Nanobody design against peptidyl-prolyl cis-trans isomerase

Target, peptidyl-prolyl cis-trans isomerase: MTTSPIATATATMHTNRGDIKIALFGNHAPKTVANFVGLAQGTKEYSTTNASGGSSGPFYDGAVFHRVIGGFMIQGGDPTGTGRGGPGYKFEDEFHPELVFDKPYLLAMANAGPGTNGSQFFITVGQTPHLNRKHTIFGEVVDPDSRGVVDAIANTATDRGDRPTEPVVIESVTVS

Starting nanobody, numbered sequentially along the chain: EVQLVESGGGLVQAGGSLRLSCVASGIDISLRMMAWYRQPPGNERDWVATIYKEEAFYADSVKGRFTVSRDNAKNTLYLQMNSLEPEDTATYYCWDYKNKIWGQGTLVTVSS

Predicted starting complex, target first:
Amino acid sequence: MTTSPIATATATMHTNRGDIKIALFGNHAPKTVANFVGLAQGTKEYSTTNASGGSSGPFYDGAVFHRVIGGFMIQGGDPTGTGRGGPGYKFEDEFHPELVFDKPYLLAMANAGPGTNGSQFFITVGQTPHLNRKHTIFGEVVDPDSRGVVDAIANTATDRGDRPTEPVVIESVTVS
Amino acid sequence: EVQLVESGGGLVQAGGSLRLSCVASGIDISLRMMAWYRQPPGNERDWVATIYKEEAFYADSVKGRFTVSRDNAKNTLYLQMNSLEPEDTATYYCWDYKNKIWGQGTLVTVSS
């Protein structure tokens, strides 16, 4: 019987498509969770422009899910919305042997190779074992209503570049 | 209706090669993330390879020996299997991530 990791905090992404509540695994991926929470709350220092056009404060407010692939994942957390942006720093991966991409609704860091985590993240909507040991898993969407929001986003119409034709916007992120 | 039909399995000697095909209908595979899985006798399905656009990904156990590809004109996904080992014996399935559907499978038996 598979057991879920113990959550150390809950993030709620308040999007224009609904709320997504995410259990965060601060014991399995402490640096990654601290980075995500710090960026979300504006308590982590960064050197780039945030999604609202400012140089300080909540990093993700106004960011979009800029890359959506049905059956695979929804990706966001880039303040520029281009897929090439981030907070101006990179940090190491935090792989845990018990956290693998064997179920949907996992929250993980996007990257450009080993040790290149910044601000971008994705939420899976299927099993994605090709990502094992390549992306830090640091949370899970457990709540059924929240999973429904993720599914609706994953099925939104997209252009050739996998960008939603109607923007999906993270209006704010609260952590409890 | 989306359908995936695998073929190309059979009996092959260790060290040999086979190419599996998965013909799709009801979807355009050029726009899809697709995968190959396999189910060894008496075991669960294991991921083998995934392809999306120009990128391909492989399980460690098959890297360097297997190649996933597709022919968009024929709407067909391929798995080229080289240097086959008895441990590669399994029923091989193609998988469409978006519709979450499997084909019927094609049996590959690798004899020593």
């Amino acid at each position: 019987m598979t057991t879920s990791p113990i959550a150390t905090a809950t993030a709620t992404m308040h999007t224009n498509r609904g709320d997504i509540k995410i259990a965060l695994f601060g014991n399995h991926a402490p640096k990654t969770v601290a980075n995500f929470v710090g960026l979300a709350q504006g308590t982590k220092e960064y050197s780039t422009t945030n999604a609202s056009g400012g140089s300080s404060g909540p990093f993700y407010d106004g960011a979009v899910f800029h890359r959506v692939i049905g059956g695979f994942m929804i990706q966001g957390g880039d303040p520029t919305g281009t897929g090439r942006g981030g907070p101006g720093y990179k940090f190491e991966d935090e792989f845990h042997p018990e956290l693998v991409f064997d179920k949907p609704y996992l929250l993980a860091m996007a990257n450009a190779g080993p040790g290149t985590n910044g601000s971008q993240f994705f939420i899976t909507v299927g099993q994605t074992p090709h990502l094992n040991r390549k992306h830090t898993i640091f949370g899970e969407v457990v709540d059924p209503d929240s999973r429904g929001v993720v599914d609706a986003i994953a099925n939104t119409a997209t252009d050739r570049g996998d960008r939603p034709t109607e923007p999906v916007v993270i209006e704010s992120v609260t952590v409890s | 209706e989306v359908q995936l039909v695998e073929s190309g399995g059979g009996l092959v000697q260790a060290g040999g090669s086979l190419r599996l095909s998965c013909v799709a209908s009801g979807i355009d595979i050029s726009l899809r993330m697709m995968a190959w899985y396999r189910q060894p006798p008496g075991n669960e399905r294991d991921w083998v390879a995934t392809i999306y656009k120009e990128e391909a990904f492989y399980a460690d156990s098959v890297k360097g020996r297997f190649t996933v590809s597709r022919d968009n004109a024929k709407n067909t996904l391929y798995l080229q299997m080289n240097s086959l080992e008895p441990e590669d014996t399994a029923t091989y399935y193609c998988w469409d991530y978006k519709n979450k559907i499997w084909g019927q499978g094609t049996l590959v038996t690798v004899s020593s």

All structures here were computed, and every statement about binding is a prediction drawn from a modeled interface rather than a measurement.

Trial 1. The substitution N99S changed a CDR3 asparagine that had no stable contact with the target. The predicted effect on affinity was beneficial, and S99 entered the parent sequence, the best design so far. The serine made no stable contact either, so the contacts did not explain the gain. A smaller polar side chain may have suited the shape of the loop.

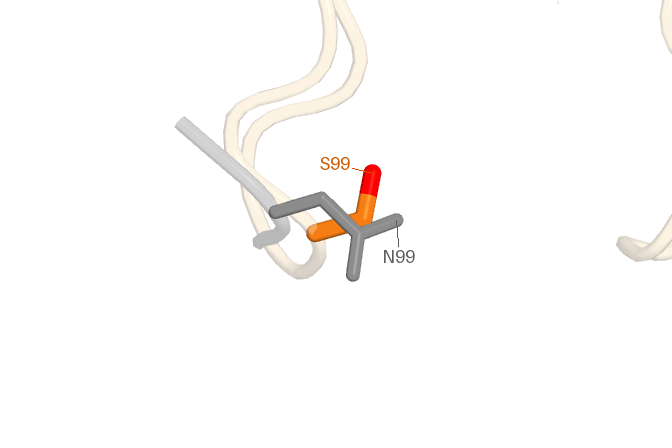
N99S, with no target residue near enough to draw; in the close-ups the old side chain is gray, the new one orange and the target's residues blue. Throughout, dashed lines are the polar contacts of just the one model drawn; the text counts only contacts that most of the models share.

Trial 2. L31R replaced a CDR1 leucine that only grazed the target's R160. With this substitution, the binder was predicted to bind about as before, and the parent sequence was kept. The arginine brushed T158 and D159 in the same target loop. Although D159 is acidic, no salt bridge formed, and trading one marginal contact for another probably mattered little.

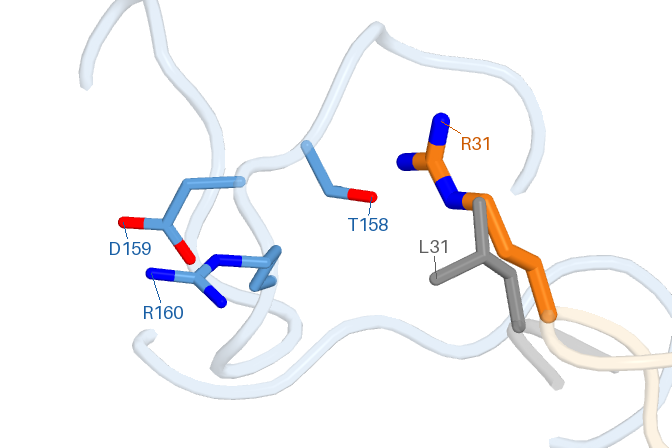
L31R beside the target's T158, D159 and R160.

Trial 3. M33I altered the CDR1 methionine that rested against F72, on a strand of the target. The binder bearing M33I was predicted to engage the target far less tightly than the parent sequence did, and M33 stayed. The variant could not be placed reliably on the target, so there were no new contacts to read. Isoleucine is hydrophobic too, but it is shorter and branches next to the backbone, and it may have lacked the flexibility to fit against the aromatic ring.

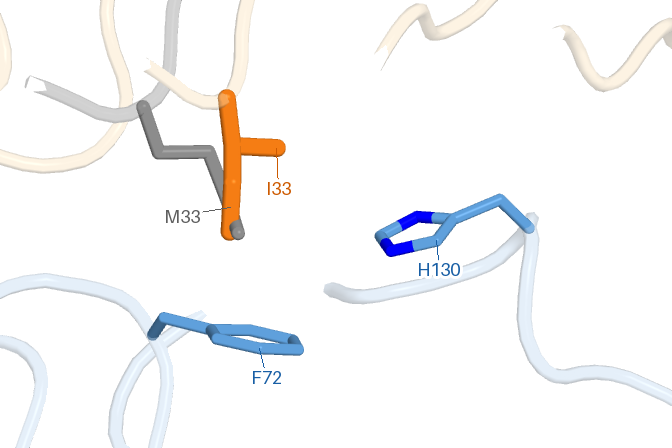
M33I with the target's F72 and H130.

Trial 4. Y52I replaced a CDR2 tyrosine that lay against the target's I69 and formed a hydrogen bond with the target's D162. Y52I was expected to weaken binding greatly and was not kept. No dependable arrangement of the complex emerged. Tyrosine offers a flat ring for a hydrophobic neighbor and a hydroxyl for a carboxylate, and the likely trouble was that isoleucine gave up both.

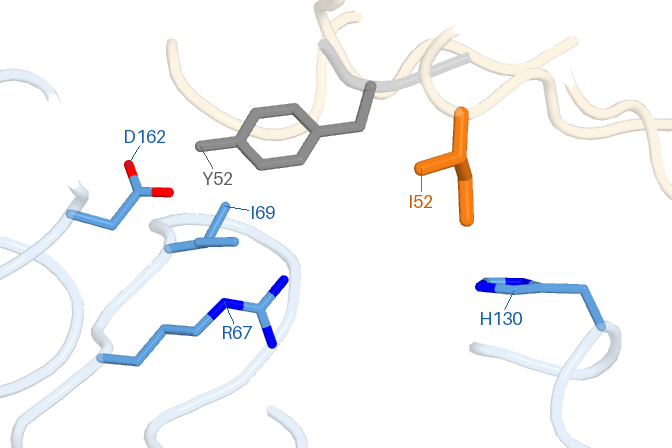
Y52I among the target's R67, I69, H130 and D162.

Trial 5. Y52R put a long, positively charged side chain in place of the same tyrosine, the partner of the target's I69 and D162. The predicted call was far worse, and Y52 remained. Again the binder's position on the target was uncertain. Arginine can in principle pair with an aspartate, but its flexible chain was probably a poor stand-in for a rigid ring beside I69.

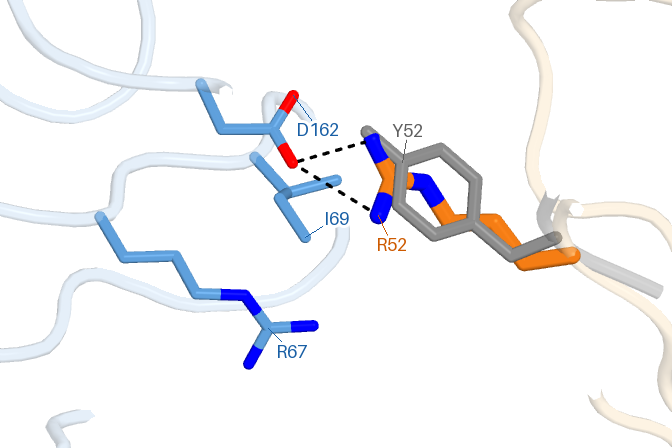
Y52R with the target's R67, I69 and D162.

Trial 6. T50V changed a CDR2 threonine that, in the parent sequence, made only slight contact with H130 in a helix of the target. The T50V variant was predicted to bind more tightly than the parent sequence and was carried forward. The valine sat snugly against H130. Threonine and valine have nearly the same shape and differ by a hydroxyl versus a methyl, so the gain suggested that this spot beside the histidine ring preferred a small nonpolar group.

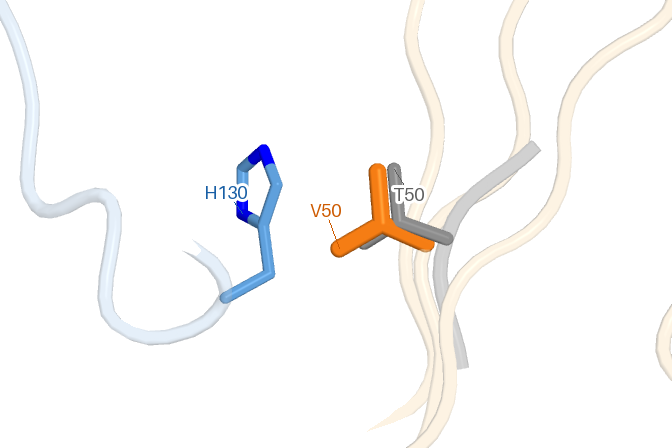
T50V next to the target's H130.

Trial 7. M33I was tried again, now with V50 present, removing the methionine that leaned on the target's F72. The predicted effect on affinity was strongly detrimental, and the methionine was retained. This time the complex could be modeled, and the isoleucine also lay against F72. Reaching the same partner was evidently not enough. The contacts alone did not account for the loss, though a poorer fit of the branched side chain would agree with both attempts.

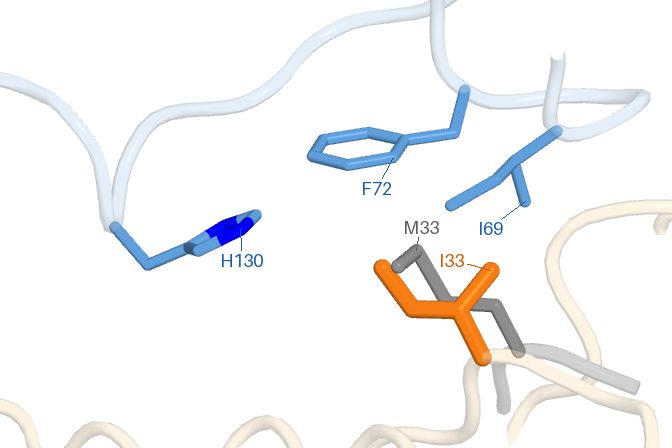
M33I with the target's I69, F72 and H130.

Trial 8. Y52K, K53R and K98S were made together. In CDR2, Y52 had lain against the target's I69 and D162 and hydrogen-bonded to the latter, while K53 had formed a salt bridge with D162 and a hydrogen bond to the backbone of the target's R160. In CDR3, K98 had rested on the target's G70. With all three substitutions, the binder was predicted to bind far more loosely, and none was kept. The modeling gave no trustworthy placement. Losing the tyrosine was a plausible cause, given trials 4 and 5, but the share of each substitution could not be separated.

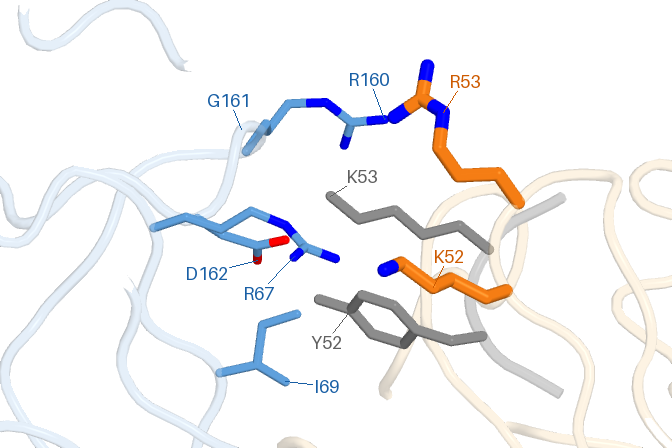
Y52K and K53R near the target's R67, I69, R160, G161 and D162.

Trial 9. Y97R replaced a CDR3 tyrosine that lay over G71, in a loop of the target. The binder bearing Y97R was predicted to engage the target much less tightly than the parent sequence did, so the substitution was dropped. The arginine hydrogen-bonded to the backbone of the target's G71 and Q127 and pressed against G71 and F72, while the binder's Y52 lost its close packing with D162. The new bonds may not have repaid the cost of taking a charged group out of water, and the change at Y52 hinted that the binder had shifted.

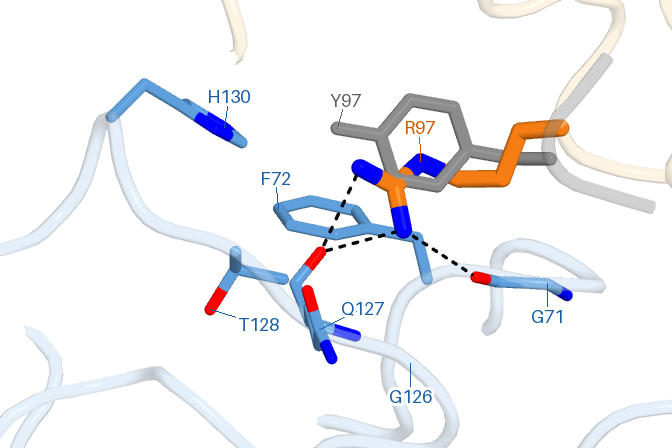
Y97R among the target's G71, F72, G126, Q127, T128 and H130.

Trial 10. F57W enlarged a CDR2 aromatic residue that sat against the target's H130. F57W was expected to improve binding, and it joined the parent sequence. The tryptophan kept the contact with H130, and elsewhere the binder's K100 regained a hydrogen bond to the backbone of the target's V125, one seen in the starting design. The broader indole ring probably covered the histidine more fully, although the distant hydrogen bond may also have contributed.

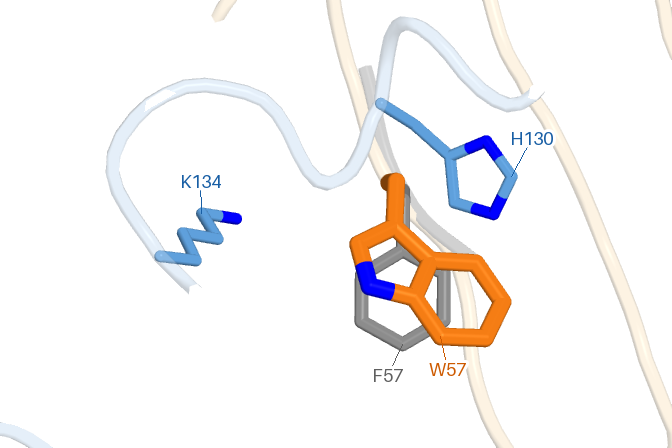
F57W with the target's H130 and K134.

Trial 11. L31R was revisited in the updated parent sequence, where the CDR1 leucine had no lasting contact with the target. The predicted call was no real difference, and L31 stayed in place. The arginine now formed a hydrogen bond to the backbone of the target's D159. At the edge of an interface such a bond competes with water, which could explain why it brought no clear benefit.

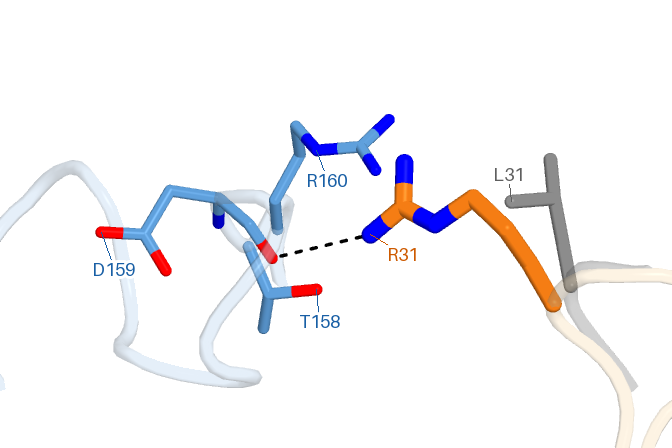
L31R alongside the target's T158, D159 and R160.

Trial 12. Y52F removed only the hydroxyl from the CDR2 tyrosine that touched the target's I69 and D162 and hydrogen-bonded to D162. The Y52F variant was predicted to bind less tightly than the parent sequence and was set aside. The phenylalanine still met I69 but lost both interactions with D162, and the bond from the binder's K100 to the target's V125 also disappeared. The penalty was milder than with isoleucine or arginine, which suggested that the ring did much of the work and the hydroxyl added to it.

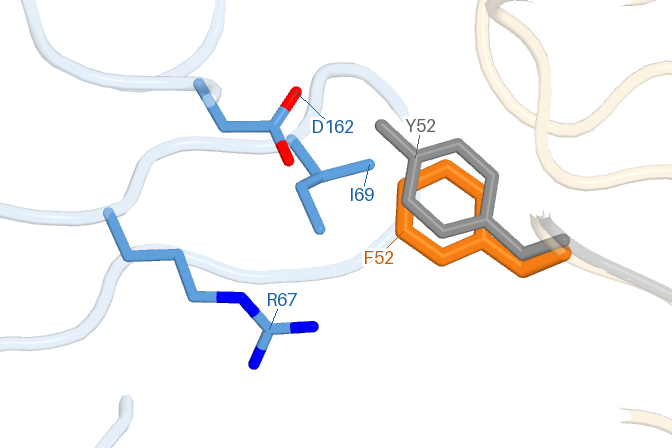
Y52F with the target's R67, I69 and D162.

Trial 13. L31R, R32H and Y97L were introduced together. The CDR1 residues L31 and R32 had no persistent contact with the target, and Y97 in CDR3 had covered the target's G71. The predicted effect on affinity was beneficial, and all three passed into the parent sequence. R31 sat near the like charge of the target's R160, H32 made no stable contact, L97 only skimmed G71, and the binder's K100 lost its bond to the target's V125. These contacts did not explain the gain. L31R alone had twice been neutral, which pointed toward the other two substitutions or the combination, but neither was tested singly.

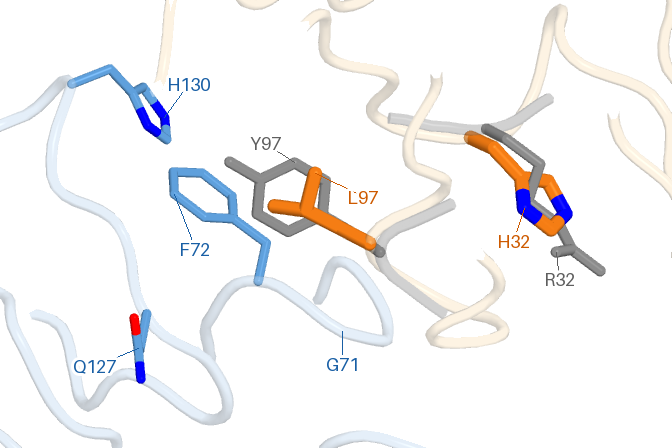
Y97L and R32H, with the target's G71, F72, Q127 and H130.

Trial 14. Y52L, K53R and L97I came as a set. Y52 had bridged the target's I69 and D162, K53 had bonded to D162 and the backbone of R160, and L97 had lightly touched the target's G71. With this set, the binder was predicted to bind far more loosely, and the parent sequence stood. L52 lay against I69 and F72 but no longer reached D162, R53 kept both of the lysine's interactions, and I97 sat closer on G71. Elsewhere, the binder's M33 and W57 picked up the target's H130 and K134, respectively, and R31 moved away from R160. Losing the tyrosine probably outweighed these additions, though the substitutions were not separated here.

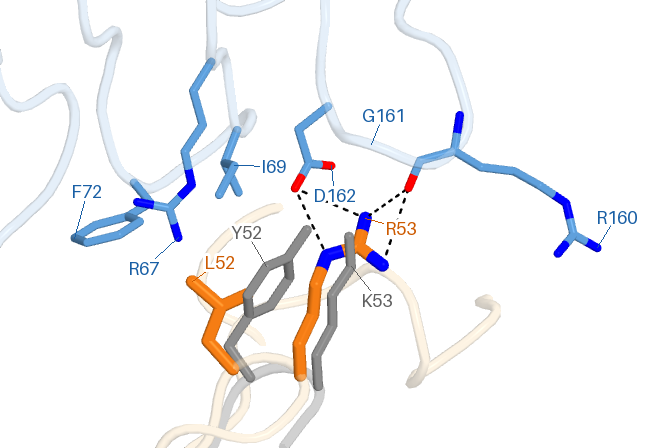
Y52L and K53R among the target's R67, I69, F72, R160, G161 and D162.

Trial 15. V50L lengthened the CDR2 valine that nestled against the target's H130. The binder bearing V50L was predicted to engage the target far less tightly than the parent sequence did, and V50 was kept. The leucine still contacted H130, while the binder's L97 settled onto the target's G71 and R31 drew away from the target's R160. Those distant changes suggested that leucine was too bulky for the space and nudged the binder out of position. Taken with trial 6, the result implied that size mattered here as well as nonpolar character.

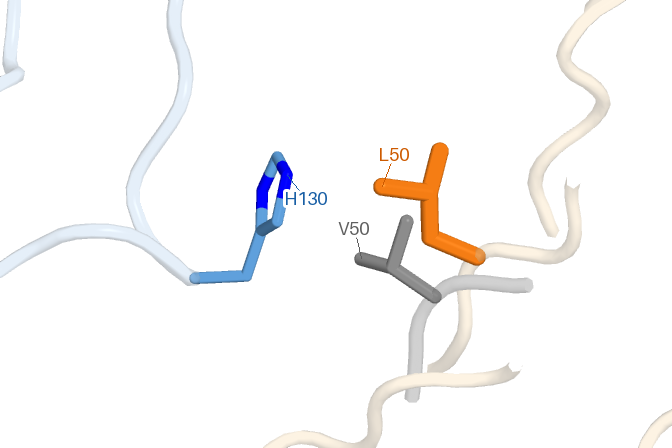
V50L beside the target's H130.

Trial 16. L97I, this time alone, replaced the CDR3 leucine that just reached the target's G71. L97I was expected to weaken binding and was not adopted. The isoleucine lay against both G71 and F72 of the target, so added contact again failed to help. Its branching near the backbone may have strained the loop. Like the arginine in trial 9, it extended to F72, and crowding there was another possible cause.

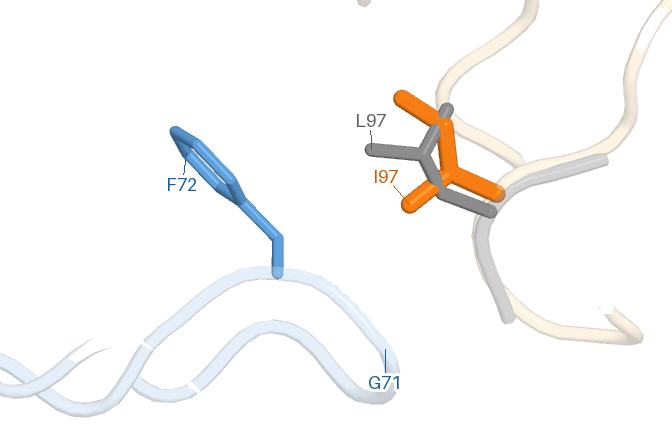
L97I with the target's G71 and F72.

Trial 17. K98R exchanged the CDR3 lysine that rested on the target's G70 for another basic residue. The predicted call was about the same, and the lysine remained. The arginine lay on G70 just as the lysine had. Glycine has no side chain to pair with, so either long residue could presumably supply this simple surface contact.

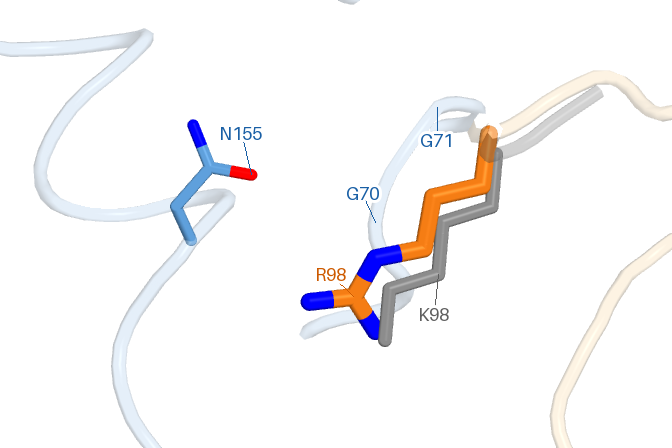
K98R near the target's G70, G71 and N155.

Trial 18. R31L, V50T and W57F returned three positions to their starting residues. R31 had been close to the target's R160, and V50 and W57 had both lain against the target's H130. This variant was predicted to bind much less tightly than the parent sequence and was not kept. L31 had no stable contact, while T50 and F57 both still met H130. Since T50V and F57W had each helped alone and L31R had not, the loss most likely came from a poorer fit around the histidine.

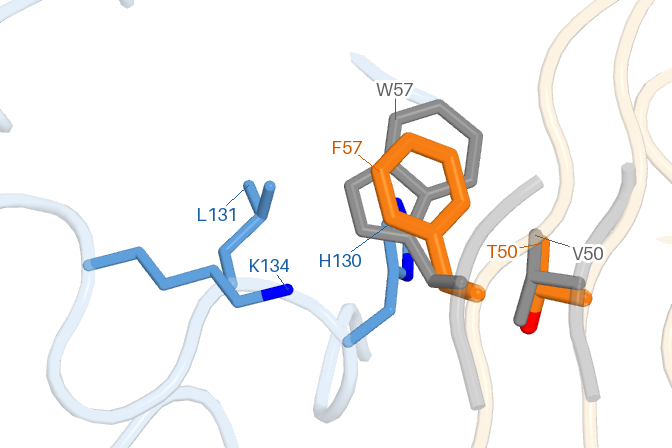
W57F and V50T with the target's H130, L131 and K134.

The best design overall was the one from trial 13, carrying L31R, R32H, T50V, F57W, Y97L and N99S. It was predicted to bind far more tightly than the starting design, and its interface was modeled with confidence.

Final sequence: EVQLVESGGGLVQAGGSLRLSCVASGIDISRHMMAWYRQPPGNERDWVAVIYKEEAWYADSVKGRFTVSRDNAKNTLYLQMNSLEPEDTATYYCWDLKSKIWGQGTLVTVSS

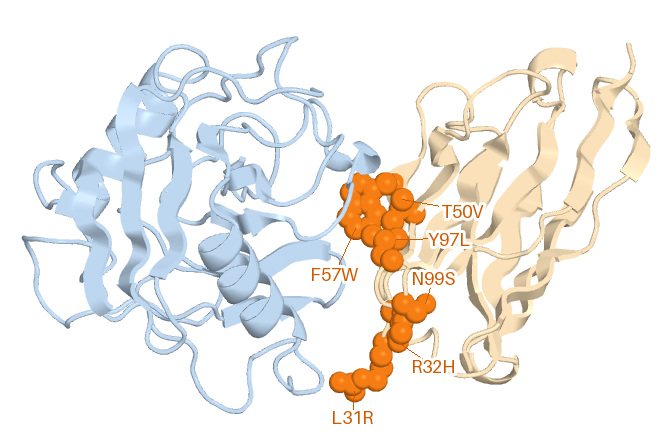
The whole final complex, with the target in pale blue, the binder in pale orange and the side chains that differ from the start as orange spheres.

For this target, the predictions favored close, largely nonpolar packing around the helix bearing P129 and H130. The binder's framework residue W47, which was never varied, touched both, and H130 was best served by a small valine at binder position 50 and a broad tryptophan at 57. The target's I69 and D162 called for tyrosine at binder position 52, with its ring against I69 and its hydroxyl bonded to D162. Beside it, K53 supplied a positive charge for D162 and a hydrogen bond to the backbone of the target's R160, though it was never changed alone. Against the target's F72, the flexible methionine at binder position 33 was strongly preferred to isoleucine.

The predictions were more lenient toward the edges, accepting lysine or arginine at binder position 98 over the target's G70, and leucine or arginine at 31. They preferred serine to asparagine at 99, and leucine to isoleucine at 97, for reasons the contacts left unclear. They argued against replacing Y52, and against isoleucine at 33, a side chain as large as leucine at 50 and arginine at 97. Extra contacts or hydrogen bonds were not in themselves a sign of better predicted binding.